Interviewer: The target is ribosome-recycling factor from Finegoldia magna: MSKQILKDMETKADKTLHALKEELKTVRAGRANPSILDNIMVEYYGTSTPLKQVATISAPEARLLTIQPWDKSIMKEIEKQIQASNLGITPSNDGTIIRLPFPQLTEDRRKELTKVVKEYGEKSKVTIRSIRRDFVDDAKKMEKNAEISEDELHVLLDDIQSLTDKLTKEIDNIVTDKETELMEI

The starting antibody Fv, numbered sequentially along each chain: VH: EVQLVQSGPEVKKPGASIKVSCRASGYTFTNDYVTWVRQAPGQGLEWMGWIDTNDGVTNSAQKFQGRVTMTTDTSTSTAYMEVRSLRSDDTAVYYCARIDLRDPADLGLEYWGQGTLVTVSS VL: DIVMTQSPLSLPVTLGQPASISCRSSRGLLNFFGFDSLNWFQQRPGQSPRRLIHNALFRDSGVPDRFSGSGSRTDFTLKISRVEAEDVGVYYCMQNYQLPFTFGQGTKVEIK

Predicted starting complex, target first:
Amino acid sequence: MSKQILKDMETKADKTLHALKEELKTVRAGRANPSILDNIMVEYYGTSTPLKQVATISAPEARLLTIQPWDKSIMKEIEKQIQASNLGITPSNDGTIIRLPFPQLTEDRRKELTKVVKEYGEKSKVTIRSIRRDFVDDAKKMEKNAEISEDELHVLLDDIQSLTDKLTKEIDNIVTDKETELMEI
Amino acid sequence: EVQLVQSGPEVKKPGASIKVSCRASGYTFTNDYVTWVRQAPGQGLEWMGWIDTNDGVTNSAQKFQGRVTMTTDTSTSTAYMEVRSLRSDDTAVYYCARIDLRDPADLGLEYWGQGTLVTVSS
Amino acid sequence: DIVMTQSPLSLPVTLGQPASISCRSSRGLLNFFGFDSLNWFQQRPGQSPRRLIHNALFRDSGVPDRFSGSGSRTDFTLKISRVEAEDVGVYYCMQNYQLPFTFGQGTKVEIK
């Protein structure tokens, strides 16, 4: 019975940790990753089609993407959509391959991104503390309803706090790993 | 210090053209977009377009395509914007503004010229 | 084109009191680097615009710390923690997420 409360708490908290990891994927230091083009749509025979469905996208170097369309007729459409995007990158075209060179971020912008990462981490900890409060309240209700003893309540509250401390540390590690990644580039 | 100094105010008749200059100082001119924004009297701000100061490639808002020409002279660090076939509704203050292309995470309009009032009247 | 909608369009304020201006975009503005591509400008009477905030959250150098930006995705706010007489003017938001860049309608801040 008390083991189920801890399992339920861990399940909710894992969703918070997953959400944090997904948020941190949006924070980039200008490394070339084919996934940045996932949202690029091109007109192909009158249909808005994802770029990755009509071209090979590769990252041969840390700050270079290449796009090789399977059909050369869409080269200009691809360039148009990239120029209109929020990438801040001017494509170059040699007639068969489009190259996207990524400029390096300034130190000031890396510091601003580090602040964004820290704020995501703190928001995640606020959510974990809210989850802890809910499960503490549930545990206290169980004791009041005689589902568990006072001694069992004390053990359960200690276990809830230990899980909270573990999750908070895990958030700190996730944030620190991302901060290290941003400063290395 | 970064400065953008624009040419003085002008009065034009409908059908004429106007060429506004924007002289840049305090930075390396050739790593930027020079952006043009206008403001009709009592109205808000309207983005007109930009020019890449390295290769002269331009982008303009669709409503200005065909009437607006943007150029640069790198020897004087000066950008130019010309509006042809002026109409009375082209009366506005015309601003130049800088985008530093070496900072791709901040492509906003950090530095502005003082503005150039262009009045189009009969 | 991305539509930028400001509210209120007119904001009478009392000196020393806080003020808040809202800006909404017709689509999300999150760019490749993880910043929201949203800027705030101040235009004092008779002057050119001055940028206060870039990337939704970050004060430009030399901008007083009473100005702050917040929000994400489509909903953004400029706050002035304590309005001073020099803060009179029109405030604009602008997206630089995609071309053409577009501005909000402006919010005129006046001392009552």
């Amino acid at each position: 019975m008390s083991k189920q409360i801890l399992k339920d708490m861990e399940t909710k908290a894992d969703k918070t940790l997953h959400a944090l990891k997904e948020e941190l994927k949006t924070v980039r230091a200008g490394r070339a990753n084919p996934s940045i083009l996932d949202n690029i749509m091109v007109e192909y025979y009158g249909t808005s089609t994802p770029l990755k469905q009509v071209a090979t996208i590769s990252a041969p170097e840390a700050r270079l993407l290449t796009i090789q369309p399977w059909d050369k007729s869409i080269m200009k459409e691809i360039e148009k959509q990239i120029q209109a995007s929020n990438l801040g990158i001017t494509p170059s075209n040699d007639g068969t391959i489009i190259r996207l060179p990524f400029p390096q971020l300034t130190e000031d912008r890396r510091k601003e991104l580090t602040k964004v990462v820290k704020e995501y981490g703190e928001k995640s900890k606020v959510t974990i503390r809210s989850i802890r409060r809910d499960f503490v309240d549930d545990a206290k209700k169980m004791e009041k309803n005689a589902e568990i003893s006072e001694d069992e309540l004390h053990v359960l509250l200690d276990d809830i706090q230990s899980l909270t401390d573990k999750l908070t540390k895990e958030i700190d590690n996730i944030v620190t790993d991302k901060e290290t990644e941003l400063m290395e580039i | 210090e970064v400065q953008l100094v624009q040419s003085g105010p002008e009065v034009k008749k409908p059908g004429a053209s106007i060429k506004v200059s924007c002289r840049a100082s305090g930075y390396t001119f050739t790593n930027d977009y020079v952006t043009w924004v206008r403001q009709a009297p009592g109205q808000g701000l309207e983005w007109m377009g930009w020019i890449d100061t390295n290769d002269g490639v331009t982008n303009s808002a669709q409503k200005f395509q065909g009437r607006v020409t943007m150029t640069t002279d790198t020897s004087t660090s000066t950008a130019y914007m010309e509006v042809r076939s002026l109409r009375s509704d082209d009366t506005a203050v015309y601003y130049c503004a800088r985008i530093d292309l070496r900072d791709p995470a901040d492509l906003g309009l950090e530095y502005w010229g003082q503005g150039t009032l262009v009045t189009v009247s009969s | 084109d991305i539509v930028m909608t400001q509210s209120p369009l007119s904001l009478p304020v009392t000196l020393g009191q806080p003020a808040s201006i809202s800006c909404r975009s017709s689509r999300g503005l999150l760019n490749f680097f993880g910043f929201d591509s949203l800027n705030w400008f101040q235009q004092r009477p008779g002057q050119s615009p001055r940028r206060l905030i870039h990337n939704a959250l970050f004060r430009d150098s030399g901008v007083p710390d009473r100005f702050s930006g917040s929000g994400s995705r489509t909903d953004f706010t400029l706050k002035i923690s304590r309005v001073e007489a020099e803060d009179v003017g029109v405030y604009y938001c602008m997206q630089n997420y995609q071309l053409p860049f577009t501005f909000g309608q402006g919010t005129k801040v006046e001392i009552k």

Designer: All structures and binding effects here come from computer prediction, not laboratory measurement.

Interviewer: What does light-chain G34R do to affinity?

Designer: It reduces predicted affinity. Gly34, in CDR-L1, makes a backbone-to-backbone hydrogen bond with target Thr26. Arginine still bonds to Thr26 and reaches Val27, but the backbone pairing goes, as does light-chain Leu30's contact with Thr26. The loop may need glycine's flexibility.

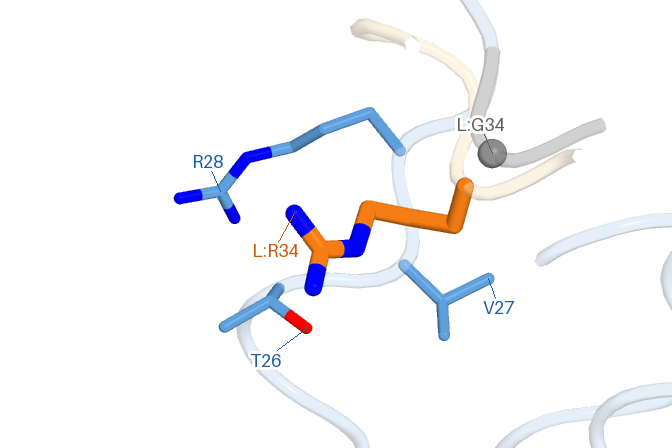
Light-chain G34R near target Thr26, Val27 and Arg28, with the old side chain gray, the new one orange and the target blue. Each close-up shows one of several predicted models, with close polar atoms joined by dashes; only those that persist from model to model count as bonds in the text.

Interviewer: What are light-chain N31D and F33Y likely to do to binding?

Designer: Likely diminish it greatly. Asn31 has no steady contact, while Phe33 pairs backbones with target Arg28 and rests against Gly30 and Leu105. The mutant cannot be placed reliably, so contacts cannot tell us whether the added charge or the hydroxyl is responsible.

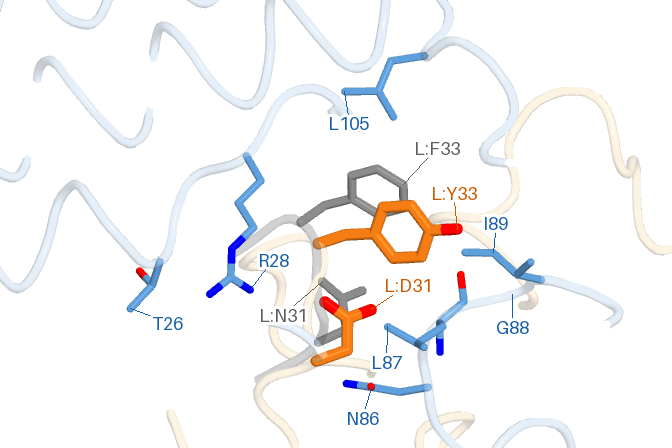
Light-chain N31D and F33Y, laid onto the incumbent's pose, near target Arg28, Leu87 and Leu105.

Interviewer: Is binding enhanced by heavy-chain D106F with light-chain G34P?

Designer: No, it is predicted to be sharply diminished, with no dependable pose. Phenylalanine cannot keep Asp106's salt bridge from CDR-H3 to target Arg109, and proline stiffens the loop that meets target Thr26. Either could matter.

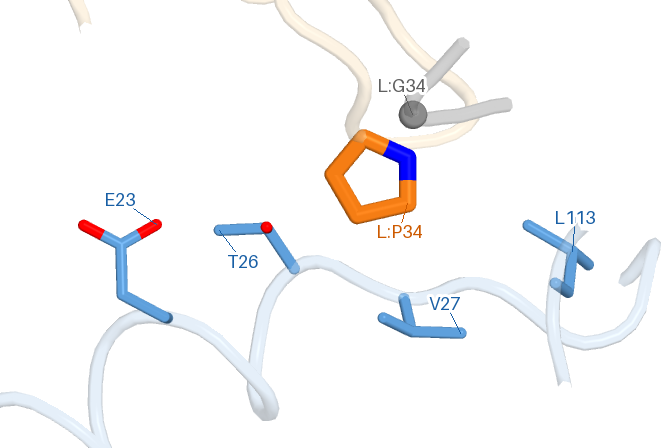
Light-chain G34P near target Thr26, Val27 and Leu113.

Interviewer: How does heavy-chain D103T with light-chain H54E stack up against the incumbent?

Designer: Far behind in predicted binding, and its placement is uncertain. Asp103 forms a salt bridge with target Arg109, and framework His54 hydrogen-bonds to Arg109 and Glu112. The mutations remove an attracting charge and would put an acid beside Glu112, both plausible costs.

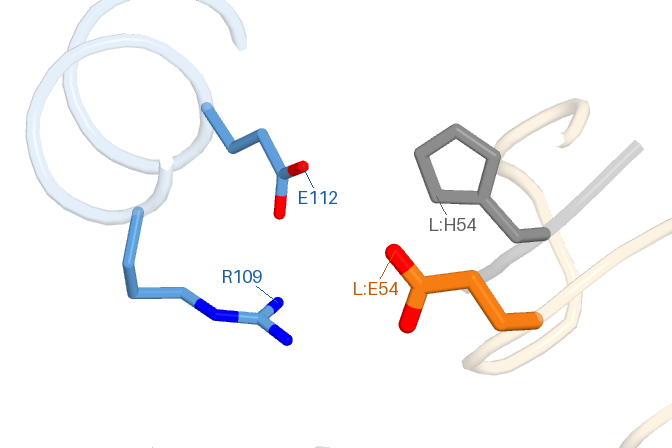
Light-chain H54E near target Arg109 and Glu112.

Interviewer: True or false: heavy-chain D55N makes a weaker binder.

Designer: False, it is predicted to be stronger and becomes the incumbent. This CDR-H2 position goes from no steady contact to grazing target Thr90. Elsewhere, heavy-chain Asp103 leaves Thr106, and light-chain Arg51 no longer sits near the like-charged Arg109. Easing that repulsion may help, but the local contact explains little.

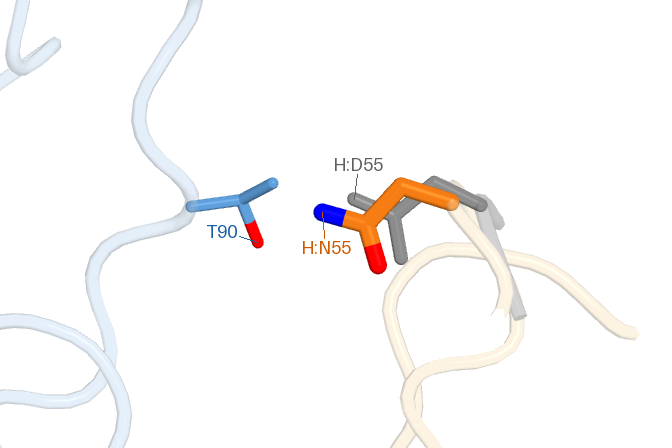
Heavy-chain D55N near target Thr90, with the old binder laid onto the new pose.

Interviewer: Would heavy-chain L101R and D106R with light-chain F35L and N55D be worth keeping?

Designer: No, predicted binding declines steeply. Arg101 trades target Gly88 for a hydrogen bond to Thr90, and Arg106 gains a salt bridge with Glu112. But Phe35 lay across target Arg109, Glu112, Leu113 and Val116, and leucine keeps only Leu113. Asp55 puts negative charge near Glu112, and light-chain His54 loses its bond there. The new polar contacts apparently cannot compensate.

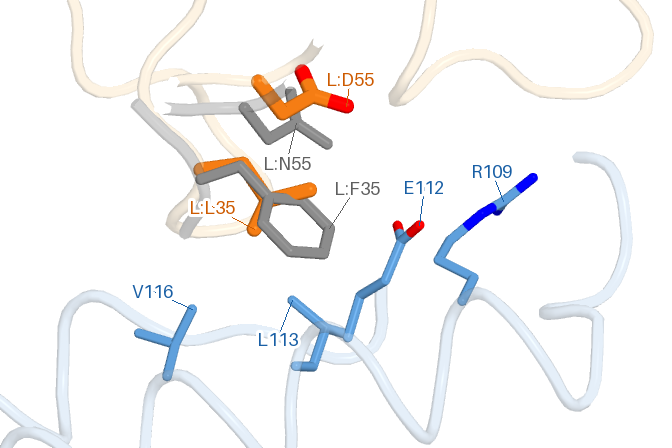
Light-chain F35L and N55D near target Arg109, Glu112, Leu113 and Val116.

Interviewer: What does light-chain F58Y do to affinity?

Designer: It reduces predicted affinity drastically. Phe58, in CDR-L2, lies against target Glu112, Lys115 and Val116, whereas tyrosine only skims Glu112. The pose shifts, and heavy-chain Asp103 loses its salt bridge to Arg109. This helix face seems to accommodate the ring but not an added hydroxyl.

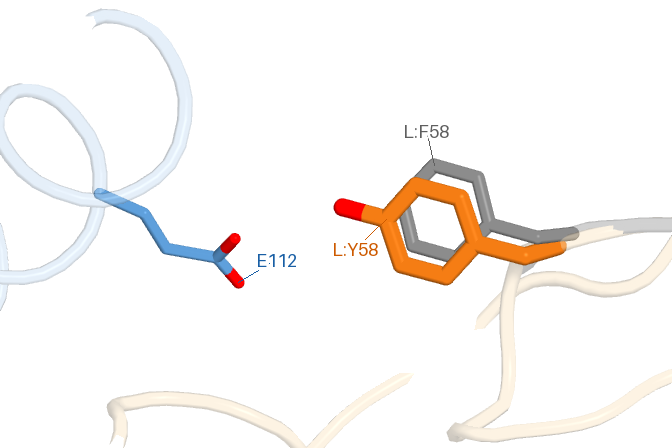
Light-chain F58Y near target Glu112, with the old binder laid onto the new pose.

Interviewer: What are light-chain F32Y and F33Y likely to do?

Designer: Likely enhance binding, so both carry forward. Both keep their backbone bonds to target Arg28. Tyr32 retains Ile36 but releases Phe102, while Tyr33 retains Leu105 and adds Gly30. Heavy-chain Trp50 also gains a bond to target Gln83. Neither tyrosine earns sole credit, but tolerance of F33Y here casts suspicion on N31D in the earlier pair.

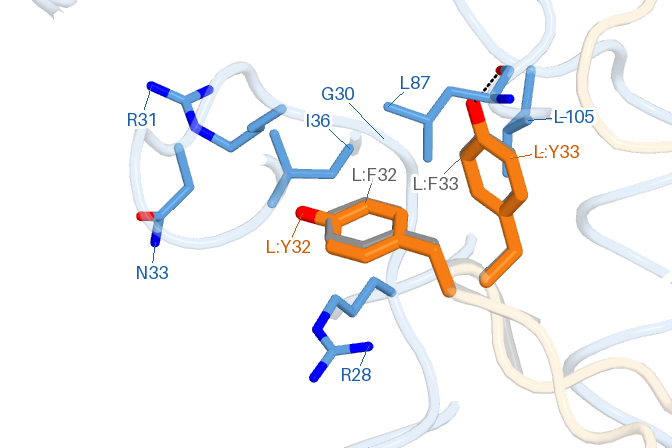
Light-chain F32Y and F33Y near target Arg28, Gly30, Ile36 and Leu105.

Interviewer: Is binding enhanced by heavy-chain D103Y and P104G with light-chain G34V and L99P?

Designer: No, the prediction is far weaker, without a trustworthy pose. The original residues supply the salt bridge to target Arg109, contacts with Gly88 and Pro103, the backbone bond to Thr26 and contact with Ala84, respectively. Changing glycines and prolines can also reshape loops, so no single cause stands out.

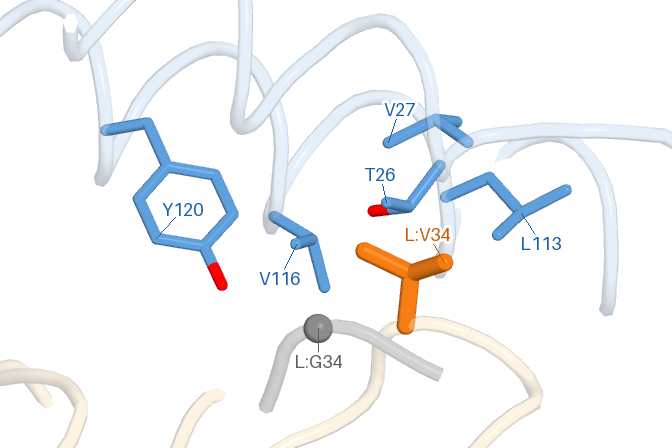
Light-chain G34V near target Thr26, Val27 and Leu113.

Interviewer: How does heavy-chain D52N and V57I with light-chain L57Q and Y97V compare with the incumbent?

Designer: Ahead in predicted binding, and it takes over. Asn52 keeps the hydrogen bond to target Thr90 and adds one to Gln83, plausibly because an amide can both donate and accept. Gln57 bonds to target Glu119, which leucine only brushed. Ile57 preserves contact with Glu79, Lys80 and Gln83, and Val97 keeps a backbone bond to Asn86. The amides are plausible contributors, though neither is isolated.

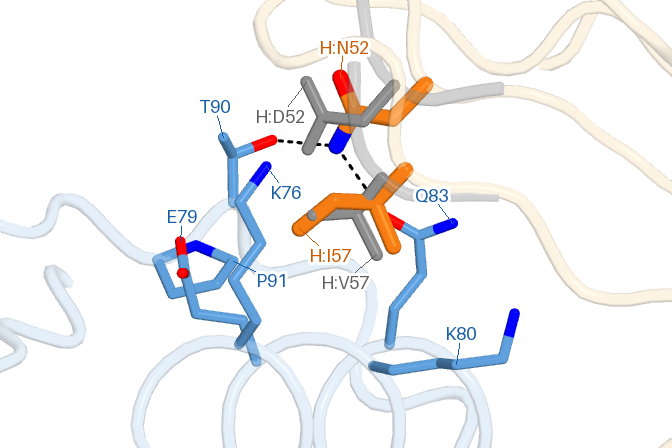
Heavy-chain D52N and V57I near target Glu79, Lys80, Gln83 and Thr90.

Interviewer: True or false: heavy-chain I57Y and D106W with light-chain Y32D and Y33V weaken binding.

Designer: True, the modelled binding is much weaker. Tyr57 loses target Glu79 and the backbone bond to Gln83, and Trp106 moves from the edge of Arg109 to Asn86. Val33 keeps its backbone pairing, but Asp32 loses the bonds to Arg28 and Arg31, holding only Ile36. Losses in both chains probably add up.

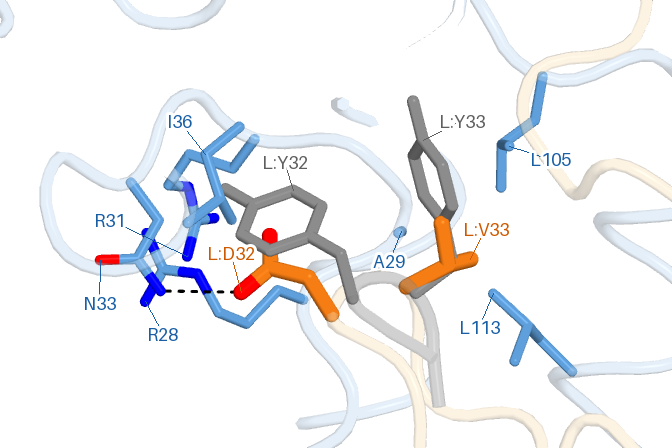
Light-chain Y32D and Y33V near target Arg28, Arg31, Ile36 and Leu105.

Interviewer: Would heavy-chain Y33E with light-chain F58I be worth adopting?

Designer: No, predicted binding declines. Tyr33, in CDR-H1, rests against target Gln83, which glutamate hardly reaches. Ile58 keeps Glu112 but loses Lys115 and Val116, and heavy-chain Asp103 loses packing against Thr106 and Arg109. Both replacements seem to cover less surface than the rings.

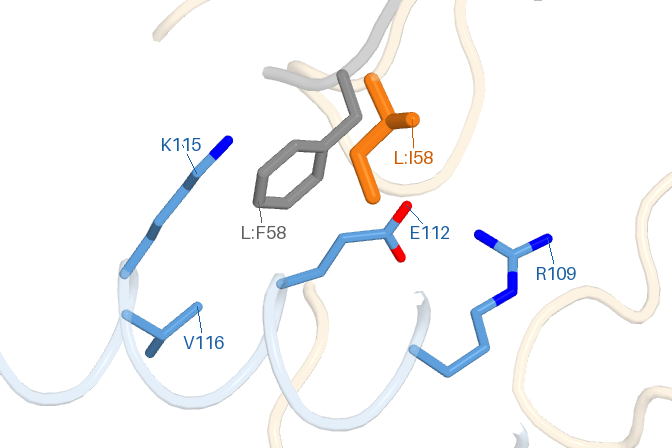
Light-chain F58I near target Glu112, Lys115 and Val116.

Interviewer: What do heavy-chain L101N and L107F do to affinity?

Designer: They reduce it in the prediction. Both CDR-H3 positions still meet target Gly88, and 107 still meets Asn86, so local contacts don't explain the drop. Heavy-chain Asn31 loses its bond to Thr90 and Asn52 its bond to Gln83, suggesting the changes unsettle neighbouring loops.

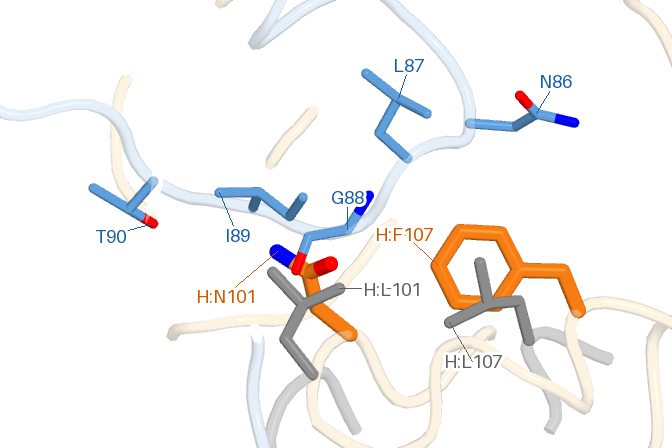
Heavy-chain L101N and L107F near target Asn86, Gly88 and Thr90.

Interviewer: What are heavy-chain I57K and D106E with light-chain H54D and V97K likely to do?

Designer: Likely diminish binding severely; no convincing pose emerges. Lys57 would bring positive charge near target Lys80, and Asp54 would face Glu112, histidine's bonding partner. Repulsion is plausible, but cannot be separated from the changes beside target Arg109 and Asn86.

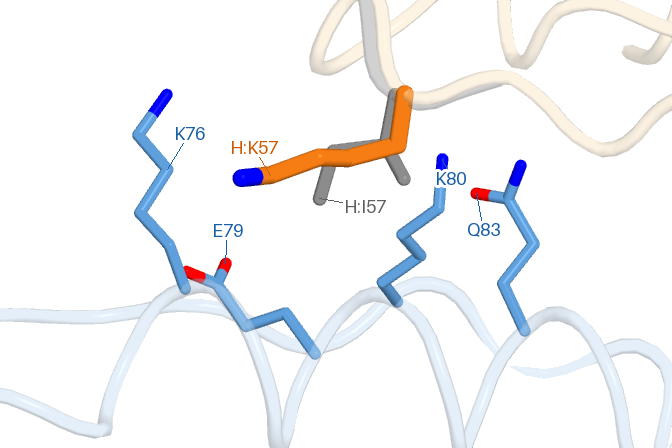
Heavy-chain I57K, laid onto the incumbent's pose, near target Glu79, Lys80 and Gln83.

Interviewer: Is binding enhanced by heavy-chain N31Y and Y33R?

Designer: No, it is essentially unaltered in the prediction, so the incumbent stays. Tyr31 gives up the bond to target Thr90, while Arg33 swaps packing against Gln83 for hydrogen bonds to the backbone of Gln83 and Ser85. Gains and losses appear to cancel.

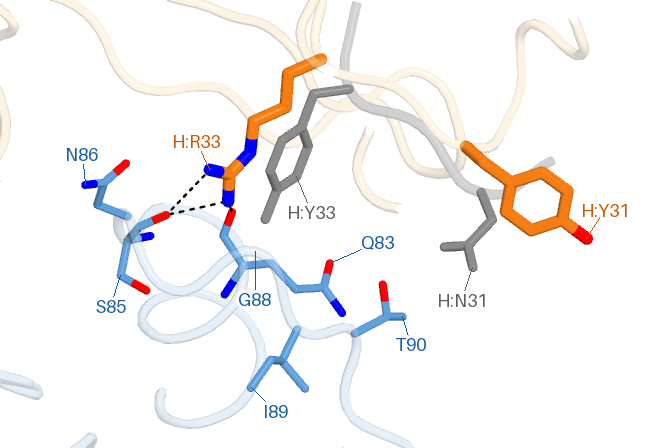
Heavy-chain N31Y and Y33R near target Gln83, Ser85 and Thr90.

Interviewer: How does heavy-chain A105G with light-chain Q57L stack up?

Designer: Roughly level in predicted binding, and it is not kept. Glycine loosens the contact with target Arg109, and leucine gives up the Glu119 hydrogen bond. That bond therefore looks dispensable, suggesting L57Q was not the main source of the earlier gain.

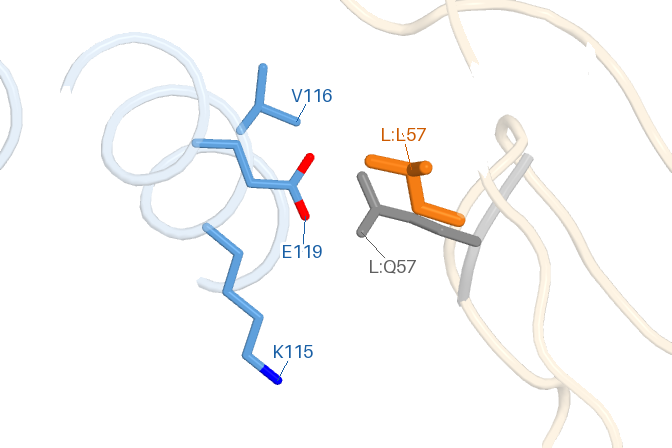
Light-chain Q57L near target Lys115, Val116 and Glu119.

Interviewer: True or false: light-chain F101R makes a weaker binder.

Designer: False; predicted binding barely shifts, and the incumbent remains. This CDR-L3 position exchanges ring contact with target Asn86 for a hydrogen bond to it. The polar target residue seems to accept either.

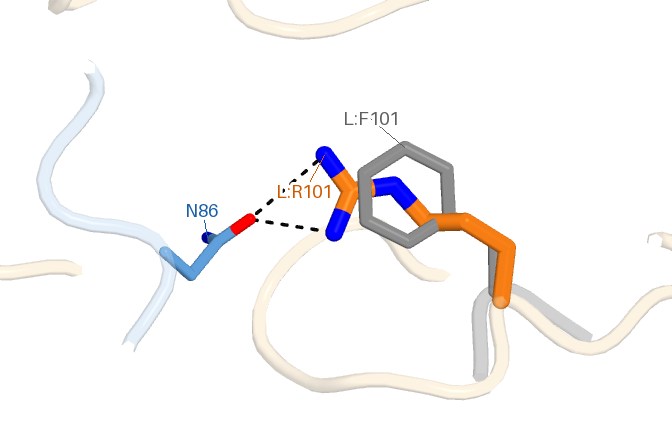
Light-chain F101R near target Asn86.

Interviewer: Which design comes out best overall?

Designer: The one with heavy-chain D52N, D55N and V57I and light-chain F32Y, F33Y, L57Q and Y97V. It is predicted to bind far better than the start, with a confidently modelled interface.

Its sequence: VH: EVQLVQSGPEVKKPGASIKVSCRASGYTFTNDYVTWVRQAPGQGLEWMGWINTNNGITNSAQKFQGRVTMTTDTSTSTAYMEVRSLRSDDTAVYYCARIDLRDPADLGLEYWGQGTLVTVSS VL: DIVMTQSPLSLPVTLGQPASISCRSSRGLLNYYGFDSLNWFQQRPGQSPRRLIHNAQFRDSGVPDRFSGSGSRTDFTLKISRVEAEDVGVYYCMQNVQLPFTFGQGTKVEIK

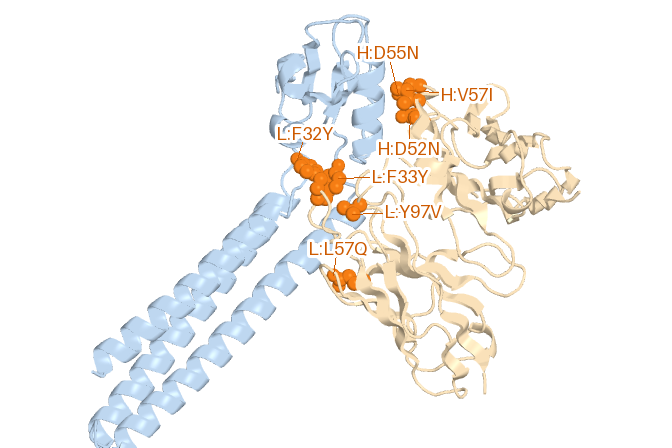
The whole final complex, with the target pale blue, the binder pale orange and side chains that differ from the start as orange spheres.

Interviewer: What does this target want from a binder?

Designer: The predictions favor light-chain tyrosines at 32 and 33 and glycine at 34, making backbone bonds to target Arg28 and Thr26. Along the target helix from Arg109 to Val116, they favor light-chain Phe35, His54 and Phe58, with heavy-chain Asp103 supplying the salt bridge. Around target Gln83 and Thr90, they favor neutral amides at heavy-chain 52 and 55, with isoleucine at 57, while heavy-chain leucines at 101 and 107 cover target Gly88. Light-chain 57 and 101 look flexible in what they accept.

The clearest things to avoid are tyrosine at light-chain 58 and arginine at light-chain 34. On evidence from combined mutations only, the predictions also disfavor other replacements for that glycine, acids facing target Glu112, removing the charge at heavy-chain 103, and stripping the rings from CDR-L1.